A binder for this site on the DUF4283 domain-containing protein from Populus trichocarpa has to satisfy several kinds of chemistry at once. A strand edge offers backbone hydrogen bonds, the helix beside it is partly nonpolar, and nearby loops mix greasy side chains with charged ones. The structures and binding effects described here are all computed, and nothing has been measured.

Target sequence: MQFLKGDLVRVPVWVRLYDVPLEYWTIKGLSCVTSAIEVPLHADHTTLLRKRLRYARVCVEIDASKTLVKEYDLRCPNGLFITILADHEWIPSKCNMSSLNRILTELPSSTNTLWT

Starting binder, a 72-residue minibinder: PPPIIEIEYEPKYQPIFDKLHPLSQELYRLLREAEETGEEDEEEIERILDEVERTQEQLKDVDFKPYVYPNN

Co-folded model of the target and the binder:
Amino acid sequence: MQFLKGDLVRVPVWVRLYDVPLEYWTIKGLSCVTSAIEVPLHADHTTLLRKRLRYARVCVEIDASKTLVKEYDLRCPNGLFITILADHEWIPSKCNMSSLNRILTELPSSTNTLWT
Amino acid sequence: PPPIIEIEYEPKYQPIFDKLHPLSQELYRLLREAEETGEEDEEEIERILDEVERTQEQLKDVDFKPYVYPNN
């Protein structure tokens, strides 16, 4: 029997993305921007409705065994860069169960999926 | 070292992105100014958001391709 290198623990978490240009604040745009660093699952509805502009909030699947990406640079057409900051939330009190599917209590997974 | 991302889309959408990008930058400038001064220009912020939403309707069919490069 062969053991895989490290059992991957994939955990859904919310990430707050700061400074994402508004042209990417669509389902396709946020999915694309987020996919560069993590597996995107959903965006919260407040982000999609633009009711909160300080950051875009996206649910992502992370590998808990790996270091989280905390920033990345978006190359703009003018040759300049915008640094996008990724602040990962931890909500253990809202997810009292240790199940991976239930660590995010405010995830809109019961209503709809950002990536269909 | 942070990774660099680049997002590609069909060239026909470029003029629409060229219109949207400065609107986004101006909005973020207004939001930072409001945070620093305590005064929010609500009318201008709403105007920009409305214009972004209207302009983004022209992107409903866009397909994005991300590219990731190692950096630093």

At the start, the binder's first strand pairs with the target's Asp73 and Arg75. Its two helices meet the target loops around Leu22 and Leu53, and its Phe64 lies against the target helix at Cys32. Every swap is in the binder, and each mutant is made from the running best and compared with it.

The first mutant changes leucine 49 to glutamine, glutamine 56 to asparagine and phenylalanine 64 to glutamate, and predicted affinity is much lower. Gln49 still touches target Leu53, but the shorter Asn56 loses the hydrogen bonds to target Arg50 and the backbone of Leu22 and Glu23. Glu64 gives up the ring's contact with target Tyr24, Gly29 and Cys32, and the pose moves. Either loss could matter.

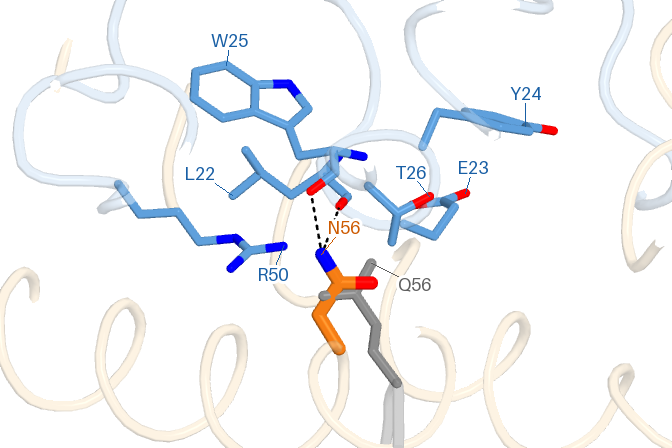
Glutamine 56 to asparagine, with the old side chain gray, the new one orange, and target residues including Leu22, Glu23 and Arg50 blue. In every panel, a dashed line is a polar contact in that particular model; the discussion ignores those that don't recur across predictions.

With isoleucine 5 to valine, tyrosine 9 to isoleucine and glutamine 14 to serine, predicted affinity is lower. Val5 keeps the strand pairing and its contacts with target Ala36, Tyr72 and Leu74. Ile9 gains target Pro77, while Ser14 sits clear. Valine may fill its space less well, but the contacts offer no clear explanation.

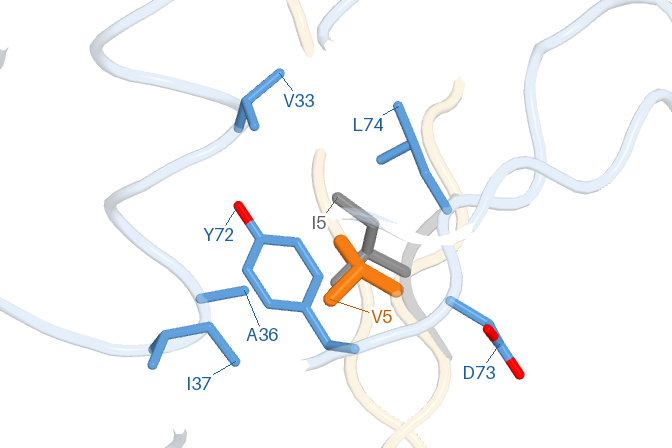
Isoleucine 5 to valine beside target Ala36, Tyr72 and Leu74.

Leucine 49 to phenylalanine and valine 62 to alanine leave predicted affinity about the same. The larger Phe49 reaches target Arg50 as well as Leu53. Position 62 loses its backbone hydrogen bond to target Lys28, but binder Asp63 forms a salt bridge there, perhaps compensating.

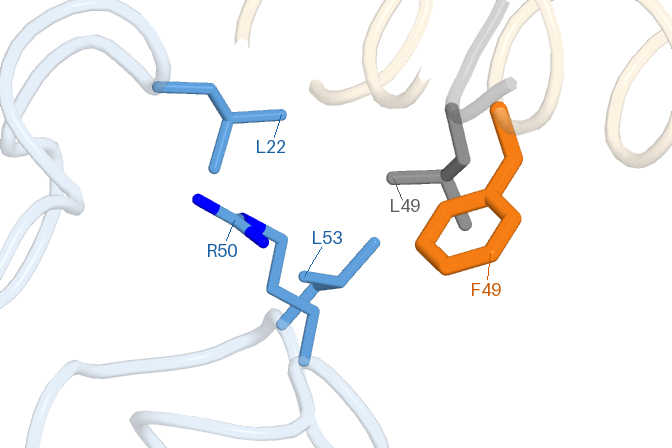
Leucine 49 to phenylalanine near target Leu22, Arg50 and Leu53.

Phenylalanine 17 to asparagine, paired with phenylalanine 64 to tryptophan, also makes little difference to predicted affinity. Asn17 only grazes target Glu23 and Tyr24, where the ring used to rest. Trp64 covers the same target residues as phenylalanine, so this surface seems to have room for a larger ring.

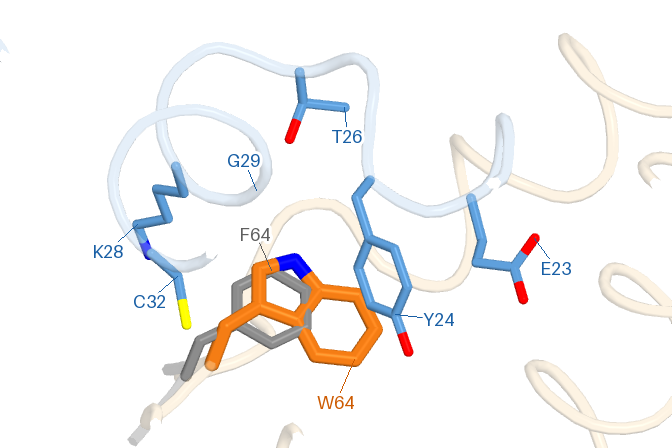
Phenylalanine 64 to tryptophan with target Tyr24, Lys28, Gly29 and Cys32.

When isoleucine 7 to threonine accompanies phenylalanine 17 to asparagine, predicted affinity is much lower, and the complex cannot be modelled reliably. Binder Ile7 had nestled among target Tyr24, Cys32, Val33 and Leu74, a nonpolar cluster poorly suited to a hydroxyl. Since Asn17 is tolerated in the previous mutant, threonine is the likelier cause, although both swaps remove contact with Tyr24 and may compound.

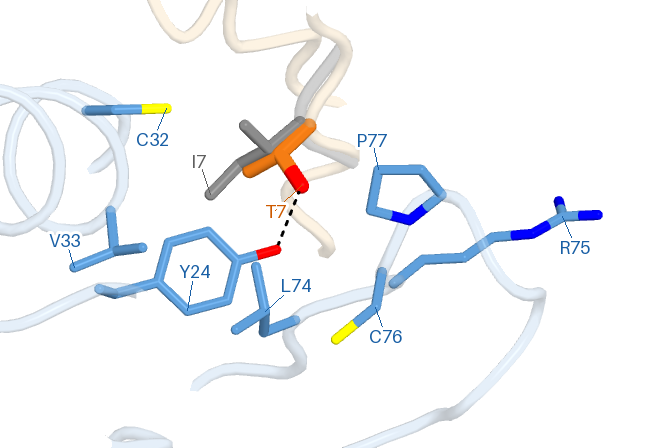
Isoleucine 7 to threonine among target Tyr24, Cys32, Val33 and Leu74.

Tyrosine 28 to phenylalanine and glutamate 35 to aspartate give higher predicted affinity. Phe28 loses the hydroxyl's hydrogen bond to the target's Val20 backbone, but stays against Asp19 and Val20 and adds Leu22. Asp35 forms a salt bridge with target Arg54, where glutamate had no lasting contact. Either swap could supply the gain, and both enter the running best.

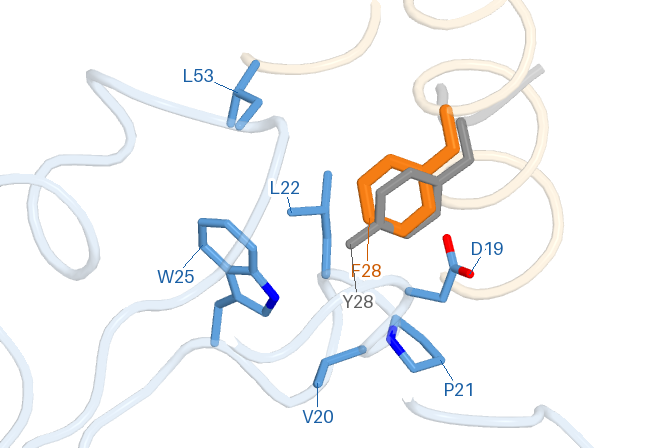
Tyrosine 28 to phenylalanine beside target Asp19, Val20 and Leu22.

For proline 22 to alanine, phenylalanine 28 to asparagine and leucine 31 to tyrosine, predicted affinity is much lower. Binder position 22 stays off the interface. Asn28 leaves the surface that the ring covered, and Tyr31 keeps target Leu53 but not Arg54. Binder His21 and Ser24 also lose contacts along the target's Pro21 to Glu23 stretch, suggesting that the helix sits less well as a whole.

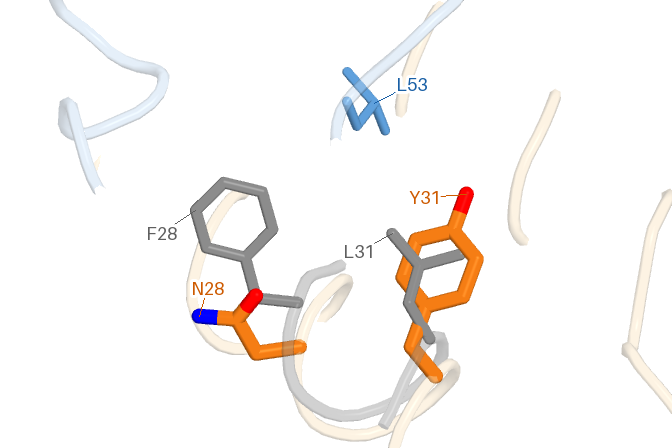
Phenylalanine 28 to asparagine and leucine 31 to tyrosine near target Leu53, with the old binder overlaid on the new pose.

A mutant carrying glutamine 25 to asparagine, phenylalanine 28 to tyrosine and leucine 31 to proline has much lower predicted affinity. Asn25 makes no lasting contact, and Tyr28 trades the ring's packing for a hydrogen bond to target Asp19. Pro31 loses target Leu53 and only brushes Arg54. Proline lacks the amide hydrogen a helix needs, so it may distort this segment.

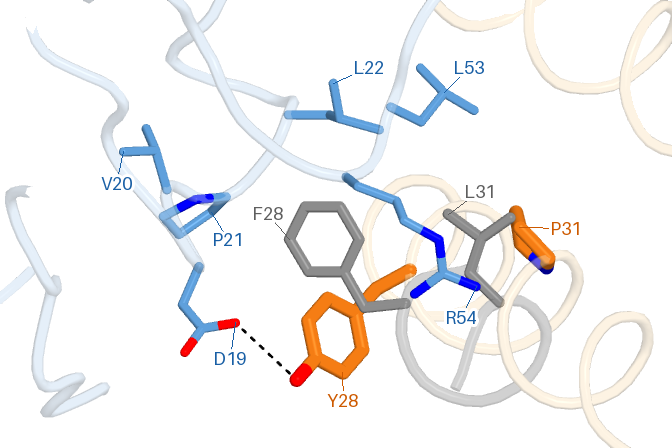
Phenylalanine 28 to tyrosine and leucine 31 to proline, with target Asp19, Val20, Leu22, Leu53 and Arg54.

Combining phenylalanine 28 to asparagine, glutamine 56 to histidine and phenylalanine 64 to leucine leaves predicted affinity essentially unchanged. Asn28 again disengages, and Leu64 retains only target Lys28 and Cys32. His56 preserves glutamine's hydrogen bonds while laying its ring against target Glu23, Trp25 and Thr26, which may offset those losses. Asn28 therefore need not be costly in every setting.

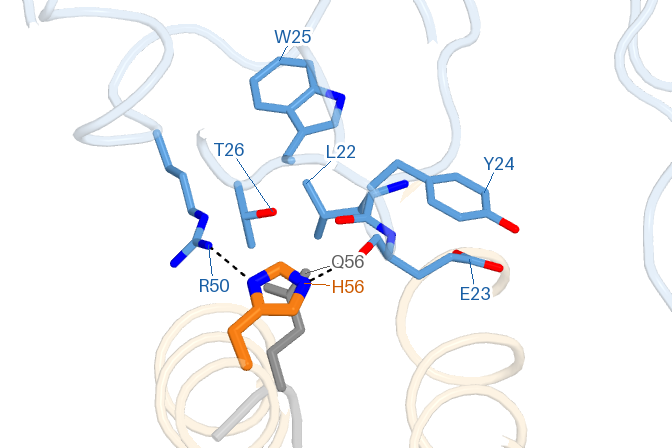
Glutamine 56 to histidine with target Leu22, Glu23, Trp25, Thr26 and Arg50.

After phenylalanine 17 to leucine, leucine 27 to glutamate and glutamate 53 to aspartate, predicted affinity is similar to that of the running best. Leu17 exchanges target Tyr24 for Pro77, Glu27 touches target Leu22 and Leu53, and Asp53 forms a salt bridge with target Arg50. An exposed charge pair competes with water, which may explain why this one brings no net gain.

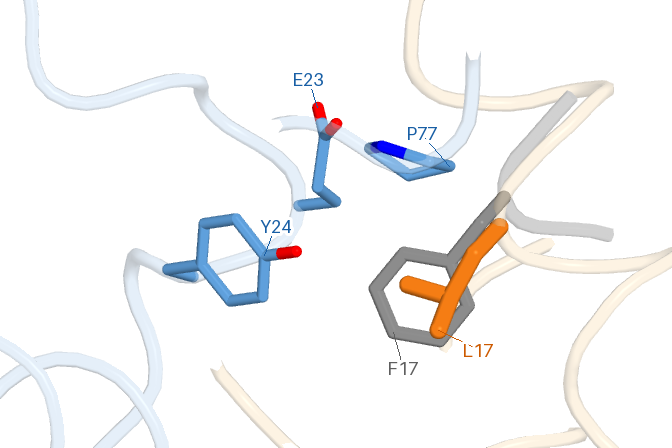
Phenylalanine 17 to leucine near target Glu23, Tyr24 and Pro77.

With leucine 31 to tyrosine, glutamine 56 to histidine and glutamine 58 to glycine, predicted affinity is higher. Tyr31 lies against target Arg54, letting go of Leu53, and binder Glu40 gains a salt bridge to that arginine. His56 keeps the hydrogen bond to the target's Leu22 backbone and rests on Trp25 and Arg50, while Gly58 is off the interface. Flat rings often stack well on arginine, a plausible contribution, though Tyr31 and His56 have each appeared without a gain. All three swaps join the running best.

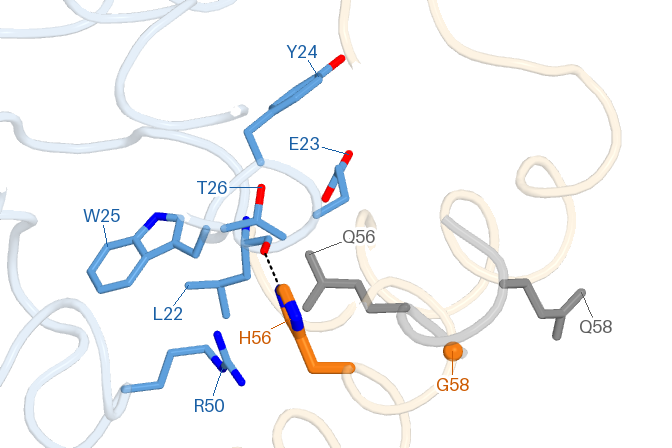
Glutamine 56 to histidine and glutamine 58 to glycine, with target Leu22, Trp25 and Arg50.

Tyrosine 31 to leucine, valine 52 to isoleucine and histidine 56 to leucine barely change predicted affinity. Leu31 returns to target Leu53, and Ile52 touches target Leu22 as valine did. Leu56 rests on target Glu23 without any hydrogen bond, so nonpolar contact can apparently stand in for polar contact here.

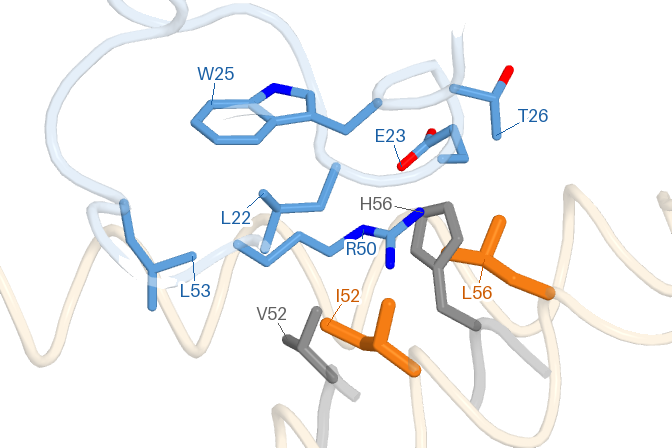
Histidine 56 to leucine and valine 52 to isoleucine, with target Leu22, Glu23, Trp25 and Arg50.

The mutant with phenylalanine 17 to methionine, proline 22 to alanine and leucine 27 to alanine has higher predicted affinity and becomes the running best. Met17 keeps target Glu23 and Tyr24, Ala22 stays clear, and Ala27 withdraws from target Leu53. Binder His56 gains contact with target Glu23 and a hydrogen bond to Arg50. Alanine favors helices and methionine is flexible, so the binder may settle more comfortably, but the contacts single out no swap.

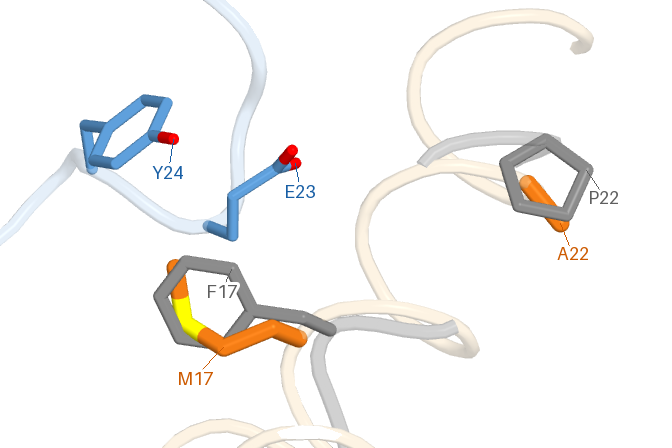
Phenylalanine 17 to methionine and proline 22 to alanine, with target Glu23 and Tyr24.

Serine 24 to tyrosine, leucine 49 to phenylalanine and valine 52 to methionine make predicted affinity much lower. Binder Ser24 had fitted against target Pro21 and Leu22, hydrogen bonding to the Leu22 backbone. Tyr24 loses that bond and Pro21, and binder His21 also loses contacts with this loop. Phe49 drops target Lys51, while Met52 gains Leu22. Phe49 is tolerated in an earlier mutant, so crowding at position 24 is a reasonable suspect.

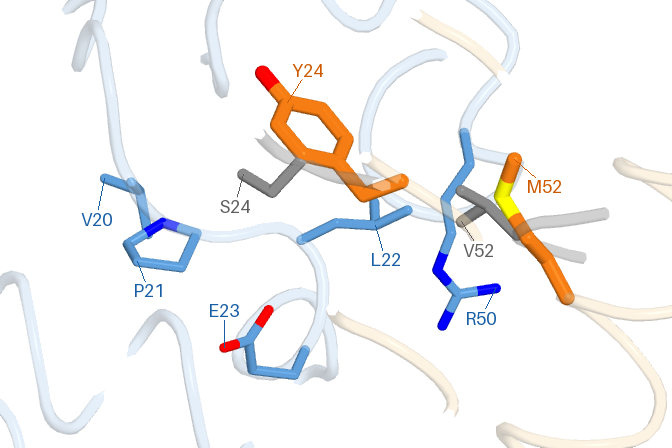
Serine 24 to tyrosine and valine 52 to methionine near target Pro21, Leu22 and Glu23.

For isoleucine 5 to lysine, serine 24 to phenylalanine and histidine 56 to glutamate, predicted affinity is also much lower. Lys5 keeps the strand pairing and hydrogen bonds to target Ser35, but loses Val33 and Tyr72. Phe24 and Glu56 both forfeit hydrogen bonds to the target's Leu22 backbone, and the binder shifts. New contacts, including Phe24 with target Trp25 and a Glu56 salt bridge with target Arg50, do not compensate. Bulk at position 24 is again suspect, as is charge at position 5.

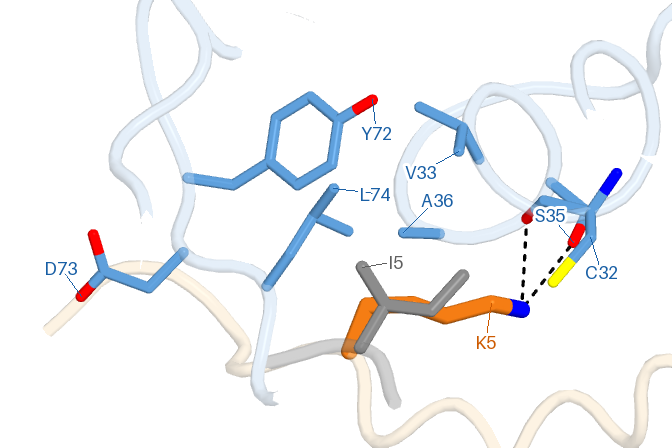
Isoleucine 5 to lysine among target Val33, Ser35, Ala36, Tyr72 and Leu74.

Proline 3 to histidine with isoleucine 5 to phenylalanine leaves predicted affinity about level. His3 exchanges target Ala36 and Tyr72 for Val69, while Phe5 keeps isoleucine's partners and extends to target Asp73 and Ile84. Both retain their backbone hydrogen bonds, and the site appears to accept a larger nonpolar residue.

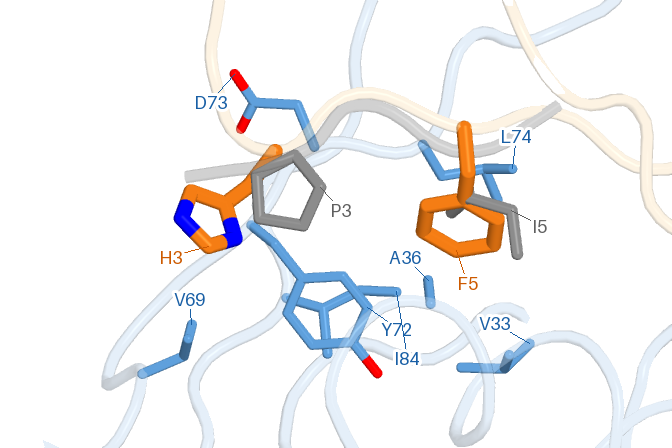
Isoleucine 5 to phenylalanine and proline 3 to histidine, with target Val33, Ala36, Val69, Tyr72, Leu74 and Ile84.

The best design overall carries Met17, Ala22, Ala27, Phe28, Tyr31, Asp35, His56 and Gly58. Its predicted affinity is much higher than the starting binder's, and its interface is modelled with confidence.

Final sequence: PPPIIEIEYEPKYQPIMDKLHALSQEAFRLYREADETGEEDEEEIERILDEVERTHEGLKDVDFKPYVYPNN

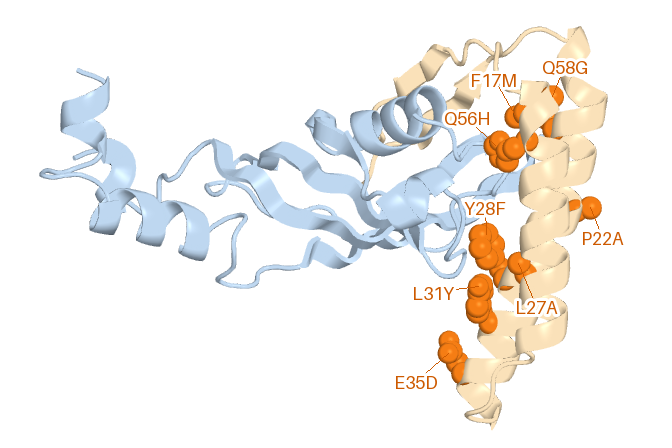
The whole final complex, with the target pale blue, the binder pale orange and side chains that differ from the start as orange spheres.

The predictions favor a binder strand paired with target Asp73 and Arg75, with isoleucine or phenylalanine at position 5 and isoleucine at 7 covering the nonpolar patch around target Val33 and Leu74. A sizeable nonpolar residue at binder position 64 suits the adjoining target helix. Against the target's Leu22 loop, they favor a small hydrogen-bonding serine at 24, phenylalanine at 28, methionine at 17 and histidine at 56, though the last three positions accept alternatives. Binder Tyr31, Asp35 and Glu40 complement target Arg54.

Because the swaps come in groups, the cautions are inferences. The predictions argue against polar or charged residues at binder positions 5, 7 and 64, large rings at 24, proline at 31, and asparagine or glutamate at 56. They also give no reason to trade a snug fit for an extra salt bridge.